Scientist: The target is a bacterial DNA-binding PadR family transcriptional regulator: MRINEFFSSFIKIHILHHCEKEEIYGVWMMEELKEHGYKISPGSLYPMLKNLEEKGLIRSRVEQIGKVKRKFYRITSKGKKELFAAKAKLKELIGEILSK

The starting antibody Fv, with heavy (HC) and light (LC) chains each numbered sequentially, is: VH: EVQLVESGGGLVQPGGSLRLSCAASGFTLSFYLMNWVRQAPGKGLEWVGEIDREYKIDTTHYAESVKGRFTISRDDSKNSLYLQMNSLKTEDTAVYYCARISGTREFEDDRSENYKPWGQGTTVTVSS VL: DIVMTQTPLSLSVTPGQPASISCKSSQSLVMDNGITLLNWVLQKPGQSPQRLIYEVSKRASGVPDRFSGSGSGTDFTLKISRVEAEDVGVYYCMQSADYPTFGQGTKLEIK

Colleague: Every complex here is modelled, and every binding outcome is a prediction rather than a measurement.

Scientist: What happens to affinity with LC Ser96 to Leu, in CDR-L3?

Colleague: The starting design has no reliable pose, so the serine's contacts are unknown. Predicted affinity rises sharply, and this becomes the working design. Leucine rests against target Ile65, and its backbone hydrogen-bonds to that of target Gly66. The hydrophobic contact may help align those backbones.

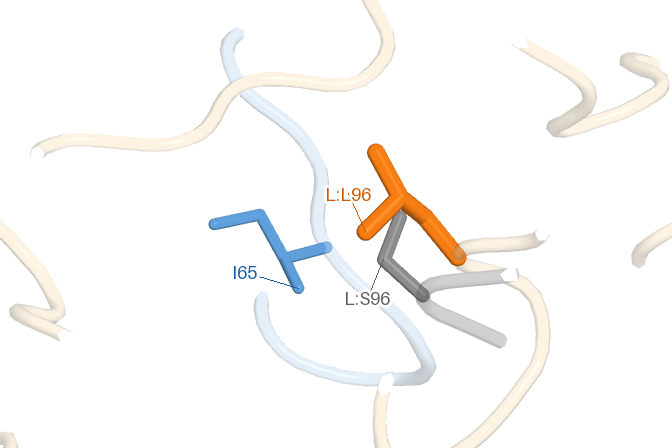
LC Ser96 to Leu beside target Ile65, with the old side chain gray, the new one orange and the target blue. Throughout, dashed lines are the polar contacts of just the one model drawn; a bond that most other predictions lack is treated as absent in the text.

Scientist: Tell me what HC Tyr32 to Phe with LC Leu37 to Ile does to affinity.

Colleague: The CDR-H1 tyrosine hydrogen-bonds to target Glu23 and lies against Glu23, Glu63 and Phe72, while the CDR-L1 leucine touches target Gln64. The pair lowers predicted affinity greatly, leaving no dependable pose. Losing the hydroxyl could matter, but either change may be responsible.

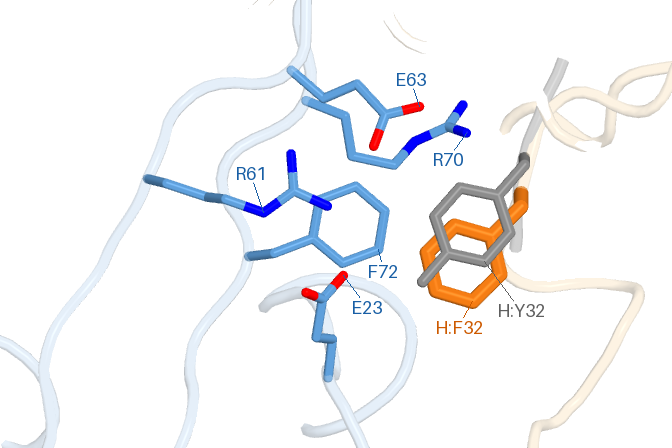
HC Tyr32 to Phe near target Glu23, Glu63 and Phe72.

Scientist: Summarise the binding consequence of HC Ser102 to Tyr with HC Thr104 to Phe.

Colleague: Both sit in CDR-H3. The serine touches target Glu63; the threonine touches target Gln64 and hydrogen-bonds to the target backbone at Val62 and Gln64. Much reduced binding is predicted, with no settled pose. Two rings may crowd this strand, and phenylalanine cannot replace threonine's hydroxyl.

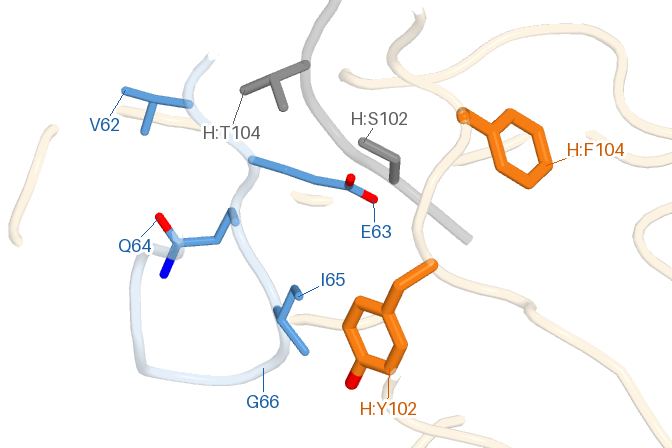
HC Ser102 to Tyr and Thr104 to Phe along target Val62 through Gly66.

Scientist: What happens with HC Leu33 to Phe?

Colleague: This CDR-H1 leucine nestles against target Ile65 and Val68. Predicted affinity falls steeply, and no convincing pose remains. The larger ring may not fit these surroundings.

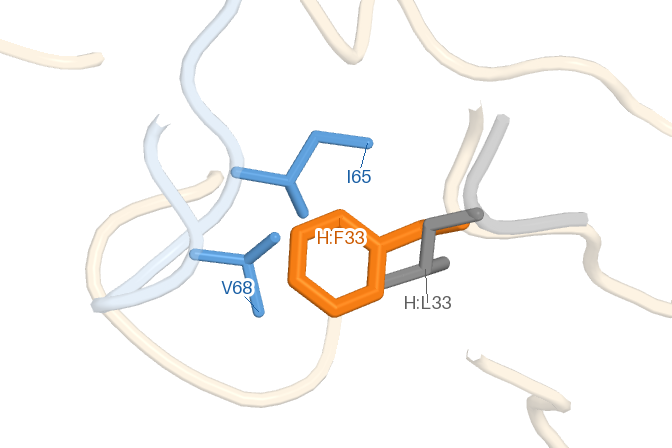
HC Leu33 to Phe, overlaid on the earlier pose, with target Ile65 and Val68.

Scientist: Tell me what HC Tyr32 to Leu does.

Colleague: It replaces the ring that meets target Glu23, Glu63 and Phe72, and lowers predicted affinity. Leucine keeps only the Phe72 contact. HC Arg100 gains a salt bridge to target Glu63, but HC Phe31 loses target Glu22 and Phe72, suggesting that tyrosine also positions its neighbour.

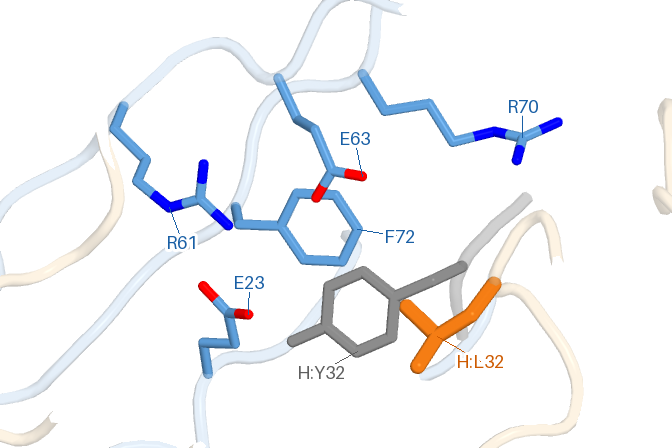
HC Tyr32 to Leu near target Glu23, Glu63 and Phe72.

Scientist: And the consequence of HC Tyr32 to Arg?

Colleague: The tyrosine's partners include two acids, target Glu23 and Glu63. Greatly reduced binding is predicted. Arginine forms salt bridges with both and still touches target Phe72, but HC Phe31 loses that ring, and HC Arg105 loses its backbone hydrogen bond to target Arg61. Charge pairing apparently cannot make up for a disturbed fit.

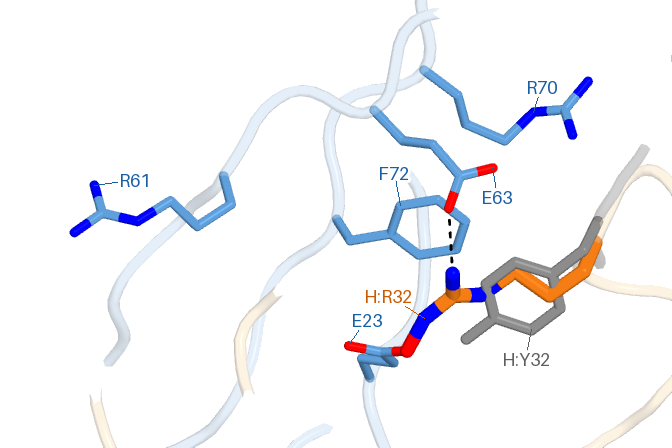
HC Tyr32 to Arg near target Glu23, Arg61, Glu63 and Phe72.

Scientist: What happens with HC Tyr32 to Asp?

Colleague: Again the tyrosine starts against target Glu23, Glu63 and Phe72. Predicted affinity falls sharply, with no trustworthy pose. Aspartate lacks the ring and is probably repelled by both glutamates.

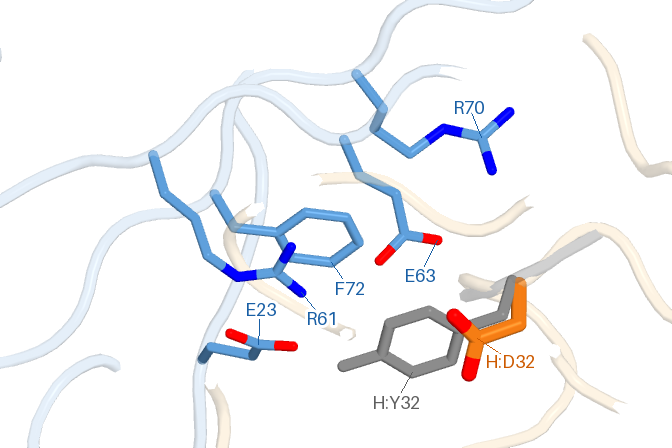
HC Tyr32 to Asp, overlaid on the earlier pose, with target Glu23, Glu63 and Phe72.

Scientist: Tell me what HC Phe107 to Asp does.

Colleague: This CDR-H3 ring contacts target Glu23, Arg59 through Arg61, and Phe72 through Arg74. The change lowers predicted affinity greatly, and the pose becomes uncertain. A small acid probably cannot cover that broad surface, even with arginines nearby.

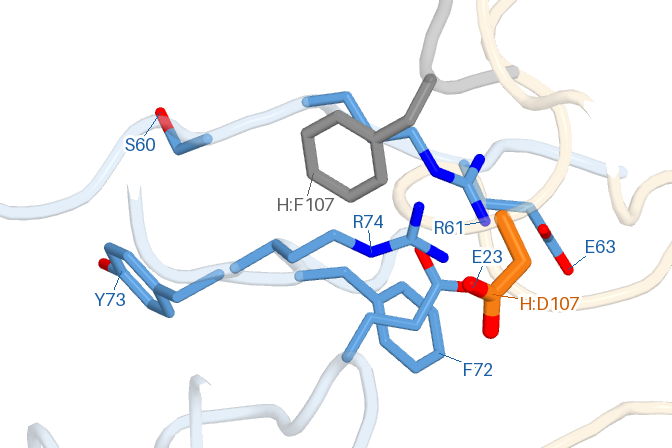
HC Phe107 to Asp, overlaid on the earlier pose, with target Arg61, Phe72 and Arg74.

Scientist: Summarise the effect of HC Tyr55 to Lys with LC Tyr99 to Arg.

Colleague: The first tyrosine, in CDR-H2, grazes target Val27; the second, in CDR-L3, has no lasting target contact. Enhanced binding is predicted, and both changes join the working design. Neither new residue holds onto the target, and some contacts disappear elsewhere, including that of HC Tyr32 with target Glu63. The contacts do not explain the gain.

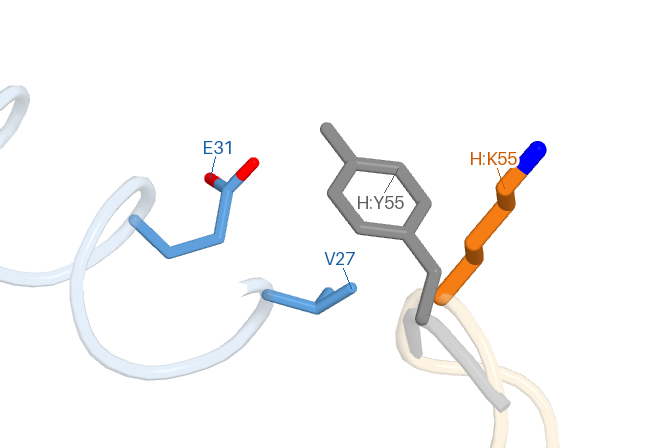
HC Tyr55 to Lys near target Val27 and Glu31.

Scientist: What happens with LC Ile35 to Val plus LC Leu96 to His?

Colleague: The CDR-L1 isoleucine touches target Gln64, while the leucine meets target Ile65 and the Gly66 backbone. Predicted affinity falls steeply. Valine makes no persistent contact, and histidine only brushes target Gln64 and Gly66. The light chain's grip seems to loosen, though the two effects cannot be separated.

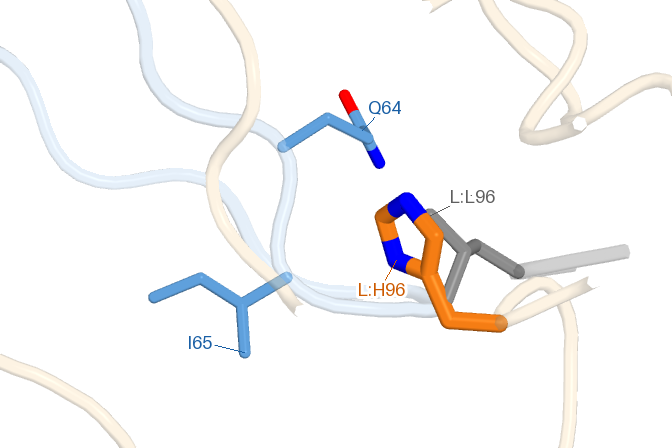
LC Leu96 to His beside target Gln64 and Ile65.

Scientist: Tell me what HC Arg105 to Thr does.

Colleague: This CDR-H3 arginine sits near the like charge of target Arg59, and its backbone hydrogen-bonds to target Arg61. The change lowers predicted affinity greatly, leaving no clear pose. Although it removes a possible repulsion, beta-branched threonine may distort the loop that presents this backbone.

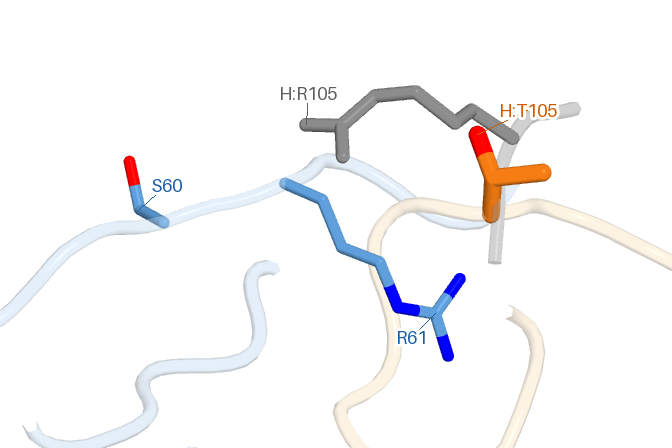
HC Arg105 to Thr, overlaid on the earlier pose, with target Ser60 and Arg61.

Scientist: Summarise the variant with HC Tyr32 to Lys and HC Lys56 to Ala.

Colleague: The tyrosine holds target Glu23 and Phe72, and the CDR-H2 lysine forms a salt bridge with target Glu31. Reduced binding is predicted. The new lysine keeps only Phe72, and alanine has no stable contact. Both the lost hydrogen bond and the lost salt bridge could contribute.

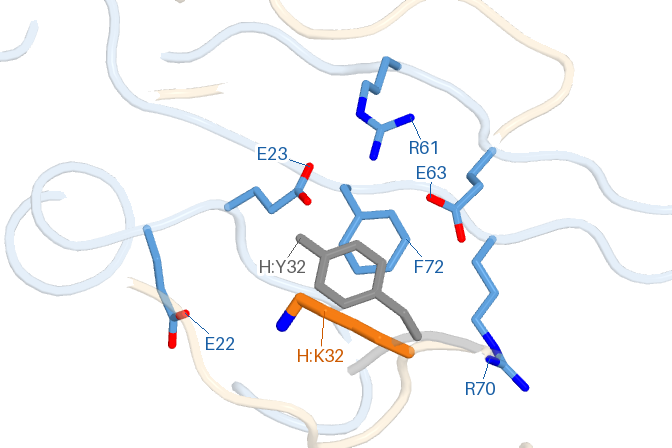
HC Tyr32 to Lys near target Glu22, Glu23 and Phe72.

Scientist: What happens when HC Tyr32 to Phe comes with HC Phe107 to Ser?

Colleague: Both original rings touch target Glu23 and Phe72, and HC Phe107 spans two target strands. Predicted affinity falls sharply. The new phenylalanine meets target Glu63 and Phe72 without bonding to Glu23, while serine merely skims target Glu23 and Arg61. Lost packing probably matters, as with aspartate at HC 107, but the missing tyrosine hydroxyl may too.

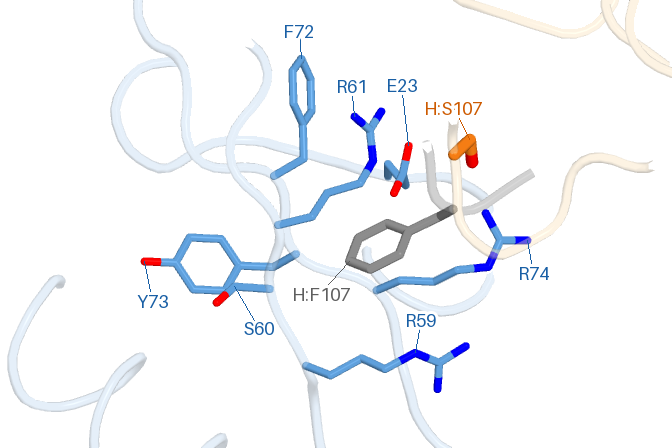
HC Phe107 to Ser with target Glu23, Arg61, Phe72 and Arg74.

Scientist: Tell me what HC Glu106 to Gly with LC Val30 to Leu does.

Colleague: The CDR-H3 glutamate pairs with target Arg61 but lies near target Glu23 and Glu63; the CDR-L1 valine has no regular target partner. The pair leaves predicted affinity about unchanged and is not kept. Glycine scarcely reaches target Arg61, leucine finds no partner, and HC Phe107 loses some packing. Relief from repulsion may offset the losses.

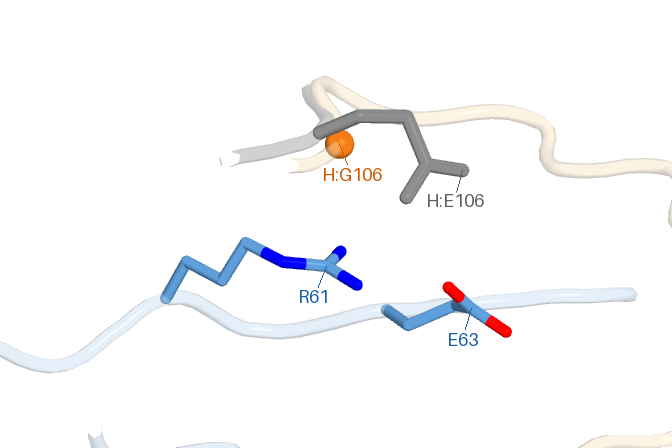
HC Glu106 to Gly near target Arg61 and Glu63.

Scientist: Summarise the consequence of HC Leu33 to Phe with HC Asp52 to Asn.

Colleague: The leucine now touches only target Ile65, and the CDR-H2 aspartate forms a salt bridge with target Arg70. Enhanced binding is predicted, and both changes are kept. Phenylalanine reaches target Ile65 and Val68, asparagine hydrogen-bonds to Arg70, and HC Glu108 gains a salt bridge to target Arg74. The same phenylalanine fares badly alone, so its effect seems to depend on the asparagine, the intervening changes at HC 55 and LC 99, or both.

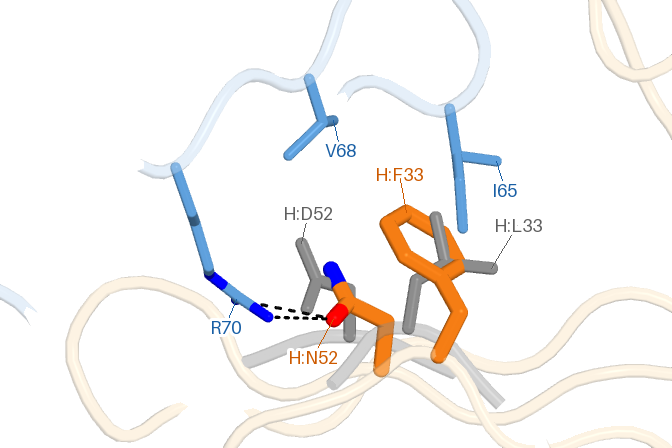
HC Leu33 to Phe and Asp52 to Asn with target Ile65, Val68 and Arg70.

Scientist: Which design ranks best overall?

Colleague: That one, with predicted binding far better than the start. It carries HC Phe33, Asn52 and Lys55, and LC Leu96 and Arg99: VH: EVQLVESGGGLVQPGGSLRLSCAASGFTLSFYFMNWVRQAPGKGLEWVGEINREKKIDTTHYAESVKGRFTISRDDSKNSLYLQMNSLKTEDTAVYYCARISGTREFEDDRSENYKPWGQGTTVTVSS VL: DIVMTQTPLSLSVTPGQPASISCKSSQSLVMDNGITLLNWVLQKPGQSPQRLIYEVSKRASGVPDRFSGSGSGTDFTLKISRVEAEDVGVYYCMQLADRPTFGQGTKLEIK

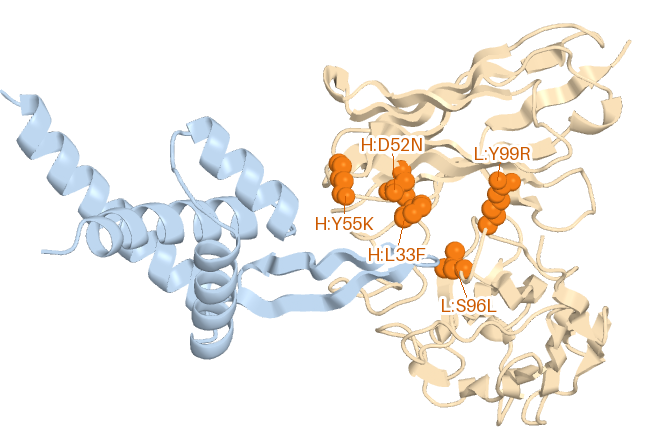
The whole final complex, with the target pale blue, the binder pale orange and side chains that differ from the start as orange spheres.

Scientist: What does this target want from a binder?

Colleague: The predictions favor tyrosine at HC 32, combining a ring against target Phe72 with a hydrogen bond to Glu23, and phenylalanine at HC 107, spread across the target's strands. HC Phe31 adds broad packing. They also favor leucine at LC 96, although only its backbone bond to target Gly66 persists in the final model, and nonpolar side chains at LC 35 and 37 against target Gln64.

Around these, HC Thr104 and Arg105 hydrogen-bond along the target's Ser60 to Val62 stretch, and HC Lys56 pairs with target Glu31. Phenylalanine at HC 33 is favored only in the later design, alongside HC Asn52. The predictions argue against charged or aliphatic residues at HC 32, small polar ones at HC 107, threonine at HC 105, and paired bulky rings at HC 102 and 104.